Designing a minibinder against a Solirubrobacterales GST N-terminal domain protein

A loop tryptophan is the most distinctive residue of this site on the GST N-terminal domain-containing protein of a Solirubrobacterales bacterium. Leucine and isoleucine follow it, and a second loop presents a tyrosine and a proline just ahead of a stretch rich in arginine.

Target sequence: MSTKLHTCGASWLKIDAHPCWTVEKALNERGVDYEAVRGPTYPRSRRKAIEEHTNQRLLPVIETADGTWIREDSKVLIERINTGEFD

Starting minibinder, 67 residues: PSRDEMVEFYANEIARIIRSRARSDAQAYYAMEDLMERLAERLPFIIDDVEERLRPKALAILEELAQ

Predicted structure:
């Protein structure tokens, strides 16, 4: 299985304040091989898989190829991406 | 009111509120997120249509704030 980025449906909203976009941008710039899984933007209660695997409703979430689901602050995720953790 | 009229009403109202409150793209994003989440909790059946209708209005607001 490949790395998955669980992200919102608002791919059109390309601003630095948008955590989903900034994390996906970082994956692309690093050249990470990933699949985007776009889930419900609203309401957060529709995010059943996210809640089940991470015990919270926020996006984005990185699901590693070995099945670990990672929810962190977007800036922390970007730093981890930039160090090559998900290459 | 028809479904389409309801969708247009909420998209316009959300855009109006964002314009009245936001002074930066971050503020516009946070306002939109809050308003859409609140609407989705009450009227989930229209939320995807409202998001689609809001998109060009939100992009216009972001462009205005970038000046």

Every structure and outcome here reflects how a predictive model sees the interface, and none comes from an experiment.

At the start, the binder's second helix spans the site, with Tyr29 against the target's Leu13, Ile15 and Ala17 through Pro19. Binder residues Met32, Arg55, Ala58 and Leu59 surround target Trp12, while the binder's Glu33, Met36, Ala40, Ile47 and Glu51 gather around target Tyr42. Each mutant edits the parent sequence, meaning the best binder so far, and replaces it only by ranking better.

Ala28 to Phe with Leu65 to Ile is predicted to be helpful. Neither original residue holds a steady contact. The new ring grazes target Leu13 and Ile15, while Ile65 stays clear. Binder Asp25 takes over from Tyr29 against target Ile15, and binder Met32 shifts from target Trp12 to Leu13. Better cover for this hydrophobic patch may explain the gain, though neither edit is tested alone. Both carry forward.

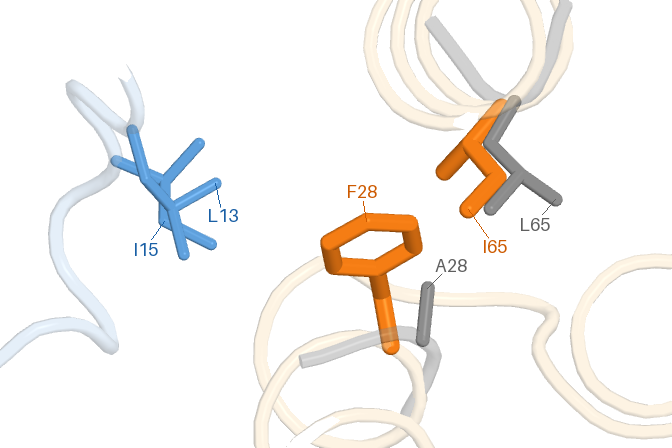
Ala28 to Phe and Leu65 to Ile, with old side chains gray, new ones orange, and target Leu13 and Ile15 blue. Here and below, any dashes link polar atoms that lie close in one sampled model; the text goes by what most predictions agree on, which may be fewer bonds.

Met36 to Tyr ranks worse. Either side chain rests against target Tyr42, but binder Ile47 now loses its contact with that ring. A rigid aromatic group probably fits this space less well than flexible methionine.

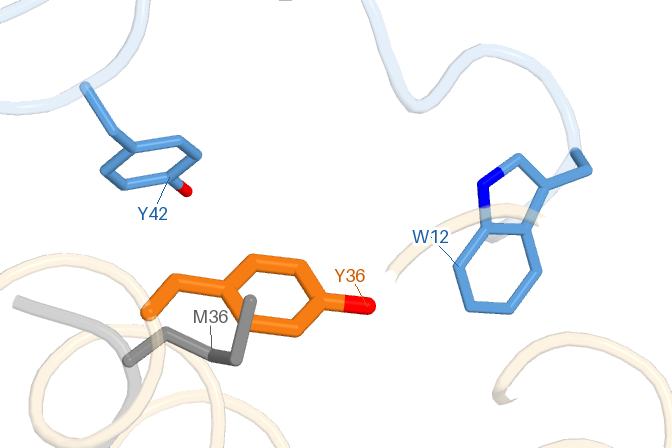
Met36 to Tyr beside target Trp12 and Tyr42.

Together, Tyr30 to Arg, Glu37 to Asp and Glu51 to His are predicted to be neutral. Position 30 remains off the interface. Asp37 keeps the hydrogen bond to the backbone of target Arg44 and gains a salt bridge to that residue as binder Glu33 loses one. His51 preserves glutamate's hydrogen bond to target Trp12 and lies against target Ala10, Trp12 and Tyr42, yet the added contacts bring no net gain.

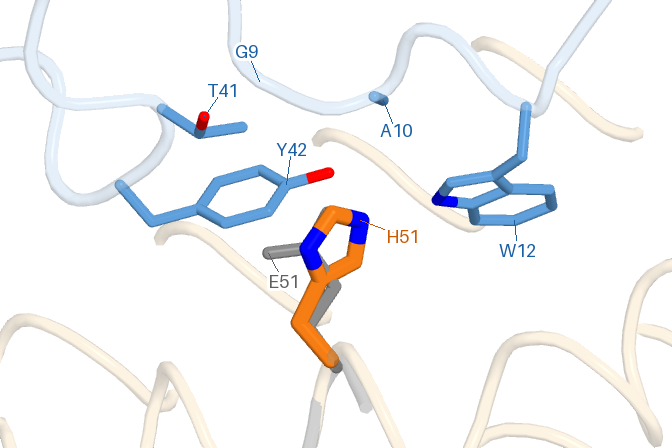
Glu51 to His among target Ala10, Trp12 and Tyr42.

Asn12 to Asp, Ala26 to Arg and Arg55 to Glu leave the ranking about level. Binder position 12 has no steady contact, and position 26 still only skims target Ala17. Glu55 leans on target Trp12 as arginine does, suggesting that this contact needs no particular charge.

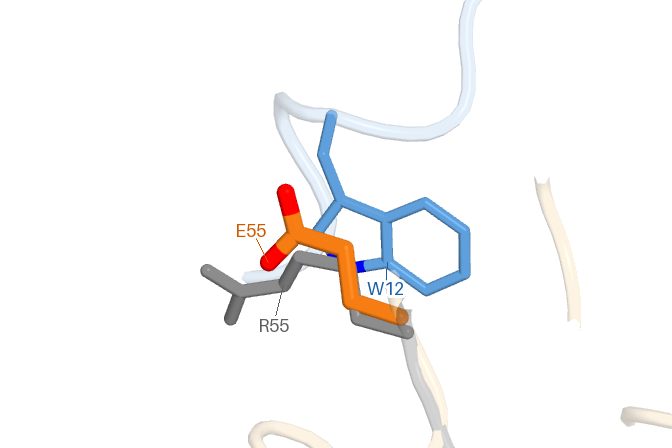
Arg55 to Glu next to target Trp12.

The mutant with Asp25 to Tyr, Phe28 to Tyr and Ala58 to Val ranks far worse. Position 25 loosens against target Ile15, position 28 loses its light touch on target Leu13 and Ile15, and binder Leu62 also leaves that isoleucine. Val58 still meets target Trp12. Uncovering the hydrophobic patch is a plausible cause, but no single edit can be blamed.

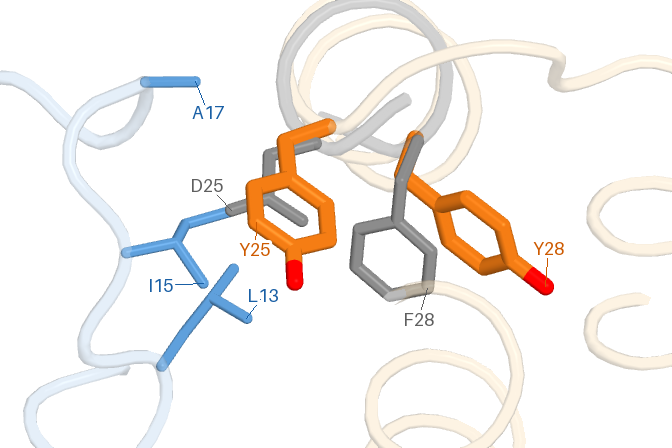
Asp25 to Tyr and Phe28 to Tyr near target Leu13, Ile15 and Ala17.

Combining Asp25 to Asn, Ala40 to Gly and Glu51 to His is predicted to strengthen binding. Asn25 stays on target Ile15, whereas Gly40 gives up target Tyr42 and only brushes Pro43. His51 retains the hydrogen bond to target Trp12 and adds a flat ring against target Ala10 and Tyr42. Binder Phe28 settles onto target Leu13, and binder Met32 returns to the tryptophan. His51 also appears in an earlier neutral mutant, so its value may depend on its companions. All three edits join the parent sequence.

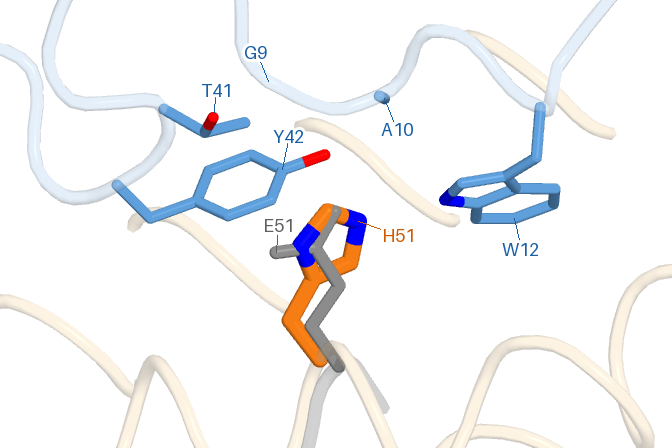
Glu51 to His with target Gly9, Ala10, Trp12, Thr41 and Tyr42.

Tyr29 to Gly with His51 to Thr is predicted to be very harmful. Glycine loses all the tyrosine's contacts with target Leu13, Ala17, His18 and Pro19, and may also loosen the helix. The short threonine scarcely reaches target Trp12 and Tyr42 and drops the hydrogen bond. Either loss could be costly.

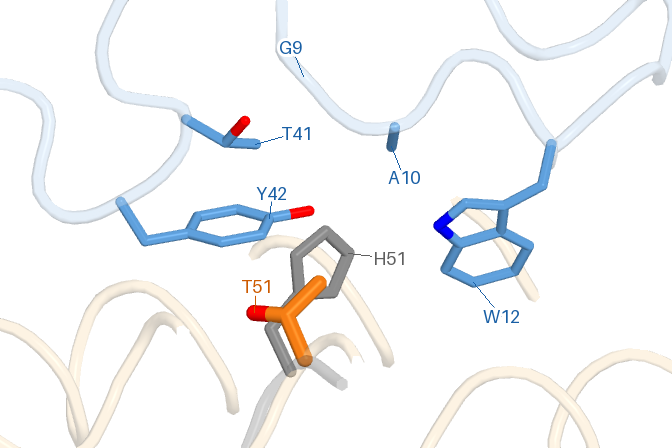
His51 to Thr facing target Ala10, Trp12 and Tyr42.

Glu37 to Val, Ile47 to Val and His51 to Tyr give a mutant far inferior by the score. Val47 still contacts target Tyr42, and Tyr51 still hydrogen bonds to target Trp12, though it leaves Ala10. Val37 cannot supply the side-chain hydrogen bond to the backbone of target Arg44, and binder Glu41 loses target Pro43 and Ser45. A poorer hold on that stretch may contribute.

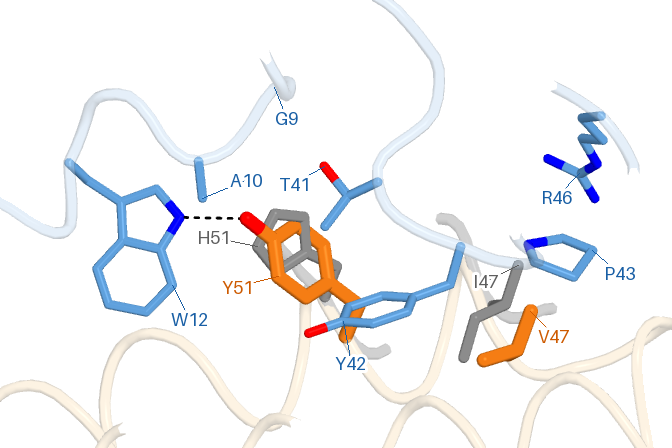
His51 to Tyr and Ile47 to Val around target Trp12, Thr41 and Tyr42.

Changing Tyr29 to Phe and Asp48 to Asn is predicted to be harmless. Phe29 covers the same target residues, so the ring appears to matter more than its hydroxyl. Asn48 trades a salt bridge with target Arg46 for a glancing contact at no evident cost. The parent sequence stays as it is.

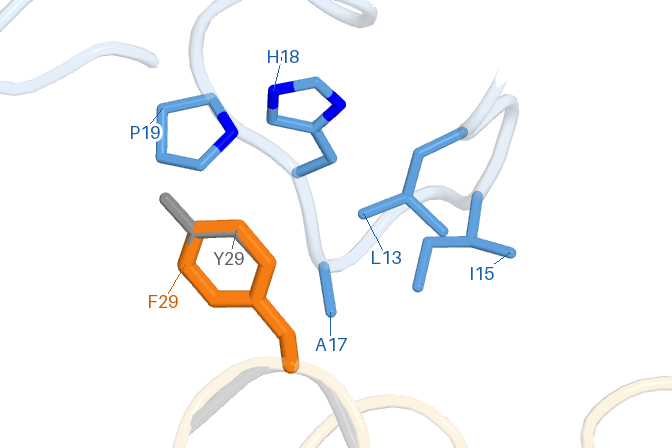
Tyr29 to Phe against target Leu13, Ala17, His18 and Pro19.

Glu41 to Met plus Arg55 to Trp is predicted to weaken binding. Methionine loses glutamate's hydrogen bond to target Ser45 and most of its contact with Pro43. Trp55 sits on target Trp12 like the arginine, so the pair seems to surrender a polar contact without finding a new partner.

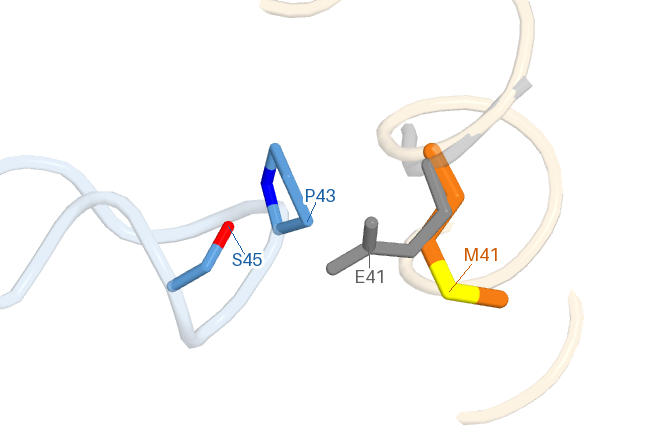
Glu41 to Met by target Pro43 and Ser45.

Ala58 to Gly, on its own, is predicted to be beneficial. Removing the methyl group leaves position 58 only faintly touching target Trp12, but binder Phe28 now reaches that ring and binder His51 reaches target Gly9. The extra room may let the tryptophan loop seat better, outweighing binder Tyr29's lost contact with target Leu13 and binder Glu33's lost salt bridge to target Arg44. Gly58 enters the parent sequence.

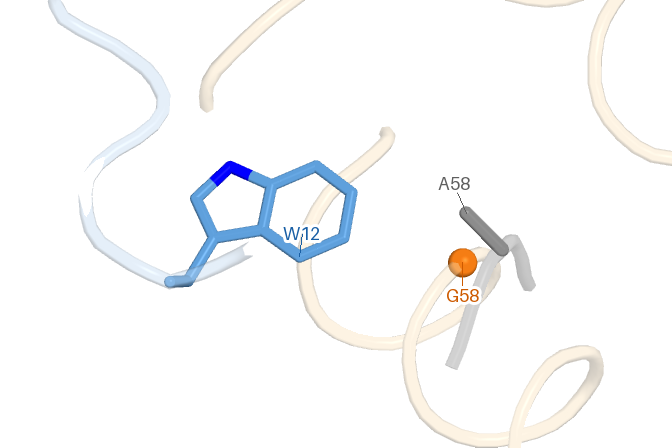
Ala58 to Gly alongside target Trp12.

With Glu33 to Lys, Arg55 to Leu and Leu59 to Phe, the design ranks much worse. Positions 55 and 59 both stay on target Trp12. Lys33 loses the hydrogen bond and close contact with target Tyr42, and its positive charge may be unwelcome near target Arg44, although the other edits could share the blame.

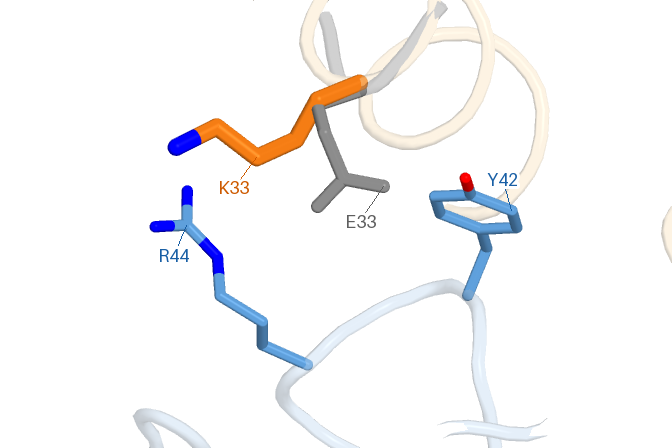
Glu33 to Lys near target Tyr42 and Arg44.

Glu37 to Arg, Leu59 to Gln and Leu62 to Arg are predicted to be strongly deleterious. The model cannot place this mutant reliably, so its contacts are unknown. In the parent sequence, the glutamate engages target Arg44 and the leucines cover target Trp12 and Ile15, which makes charge repulsion and lost hydrophobic cover reasonable suspects.

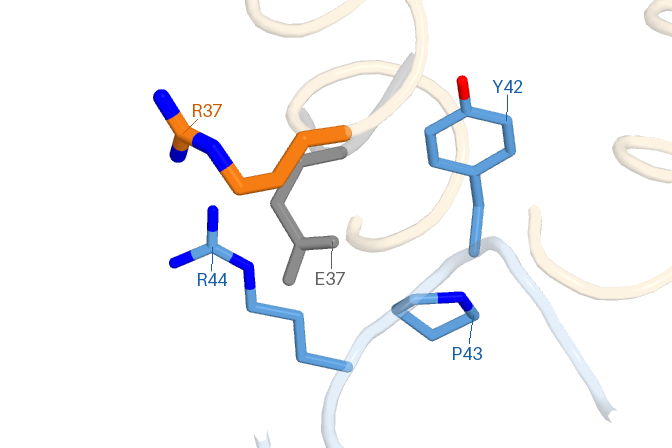
Glu37 to Arg with target Tyr42, Pro43 and Arg44.

Met36 to Asn is inferior by the score. Asparagine still touches target Tyr42, but binder His51 loses target Gly9 and its hydrogen bond to Trp12, now merely resting against that ring. Taken with the tyrosine result, this suggests that position 36 prefers a flexible, nonpolar side chain.

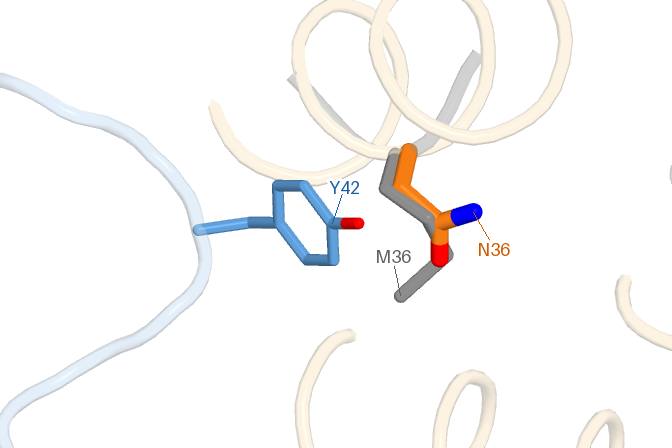
Met36 to Asn beside target Tyr42.

Phe28 to Met, Pro44 to Ile and Leu62 to Glu are predicted to weaken binding greatly. Met28 leaves target Trp12 and only grazes Leu13 and Ile15, Glu62 abandons target Ile15, and binder Met32 also loses the tryptophan. Binder Ile44 gains target Arg46, apparently too little to offset the stripping of the hydrophobic patch.

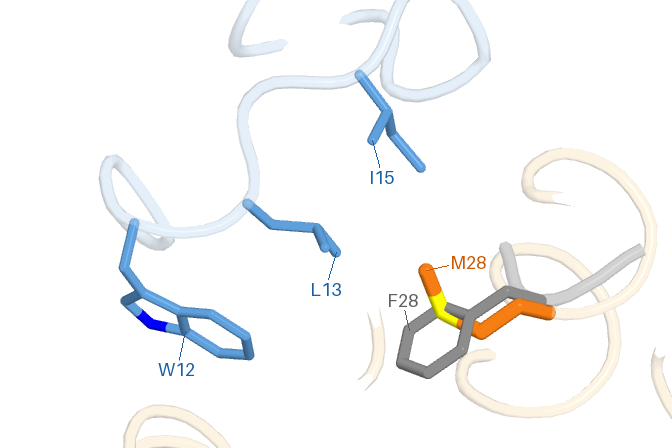
Phe28 to Met opposite target Trp12, Leu13 and Ile15.

The combination of Ala26 to Ile, Gly40 to Ile and Pro44 to Phe ranks far worse. No trustworthy bound arrangement emerges, so contacts cannot explain the drop. Gly40 lies at the edge of target Pro43 in the parent sequence, where a branched side chain might crowd the loop.

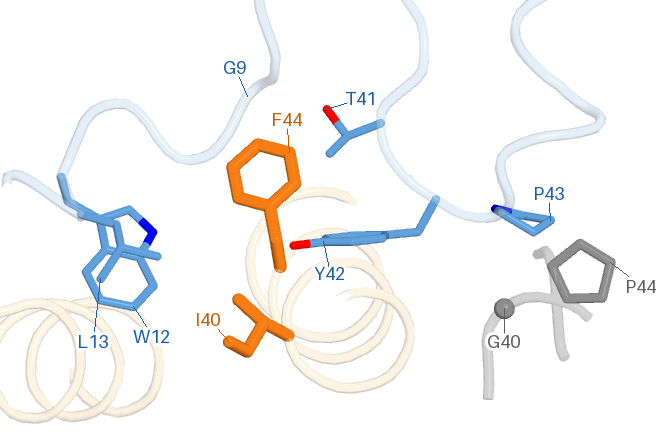
Gly40 to Ile and Pro44 to Phe, overlaid on the parent's pose, near target Thr41, Tyr42 and Pro43.

Pairing Ala26 to Phe with Glu37 to Tyr is predicted to be highly harmful. Phe26 makes fuller contact with target Ala17, and Tyr37 finds target Tyr42 and a hydrogen bond to Arg47. However, the bond to the backbone of target Arg44 disappears, and binder Glu33 lets go of target Tyr42. The new contacts seem poor substitutes for the old.

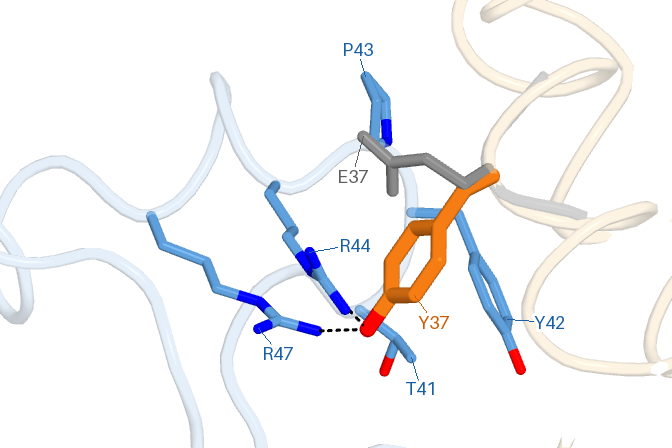
Glu37 to Tyr among target Tyr42, Pro43, Arg44 and Arg47.

Glu33 to Leu alone ranks worse. Leucine only skims target Tyr42 and Arg44 and cannot make glutamate's hydrogen bond to the tyrosine. That target residue appears to want a polar partner here as well as nonpolar neighbours elsewhere.

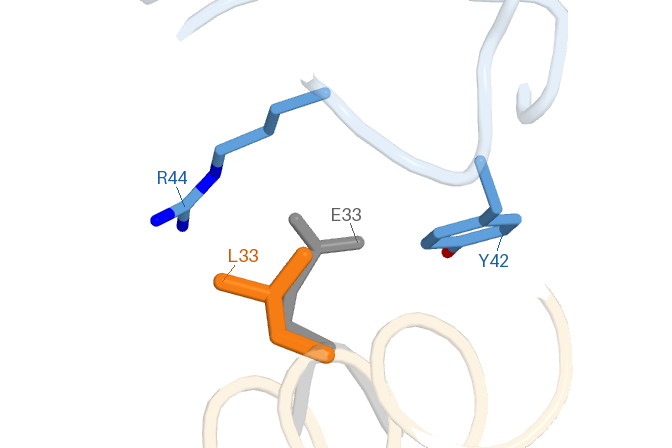
Glu33 to Leu next to target Tyr42 and Arg44.

Glu37 to Met with Gly58 to Phe is greatly inferior by the score. Met37 stays against target Pro43 and Arg44 and adds Tyr42, but lacks the backbone hydrogen bond. Phe58 contacts target Trp12 while binder Phe28 and Met32 lose it, consistent with bulk at position 58 displacing the tryptophan's other partners.

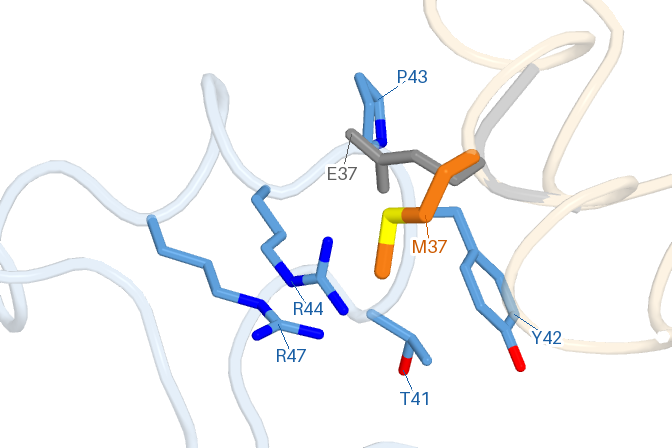
Glu37 to Met facing target Tyr42, Pro43 and Arg44.

The best design overall carries Asp25 to Asn, Ala28 to Phe, Ala40 to Gly, Glu51 to His, Ala58 to Gly and Leu65 to Ile. It ranks far better than the start, and its interface is predicted with confidence.

Final sequence: PSRDEMVEFYANEIARIIRSRARSNAQFYYAMEDLMERLGERLPFIIDDVHERLRPKGLAILEEIAQ

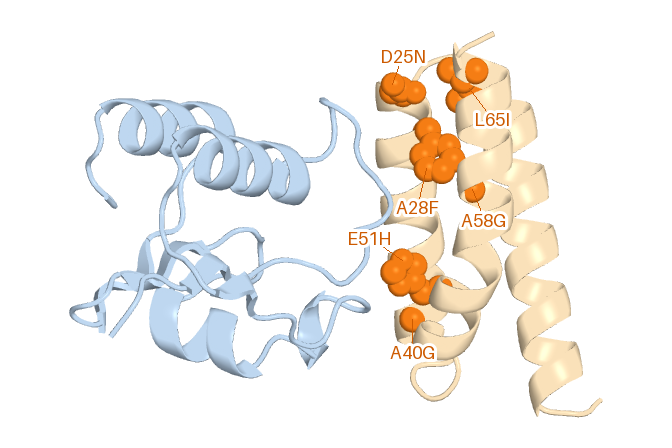
The whole final complex, with the target pale blue, the binder pale orange, and side chains that differ from the start as orange spheres.

The predictions favor a binder that covers target Trp12, Leu13 and Ile15 with hydrophobic side chains, here Phe28, Met32, Leu59 and Leu62, while glycine at 58 leaves the tryptophan room. An aromatic ring at binder position 29 covers target Ala17 through Pro19, and binder His51 links the two loops. Around target Tyr42, they favor flexible, nonpolar Met36 and hydrogen-bonding Glu33 on the binder, with an acidic residue at 37 to reach the backbone of target Arg44. The charges at binder positions 48 and 55 appear negotiable.

The changes to avoid in the binder are bulk at 58 and perhaps 40, charge at 62, loss of the ring at 28 or 29, tyrosine or asparagine at 36, and loss of the carboxylate at 33 or 37. Only positions 33, 36 and 58 are tested by single edits, so the other preferences are inferred from combinations.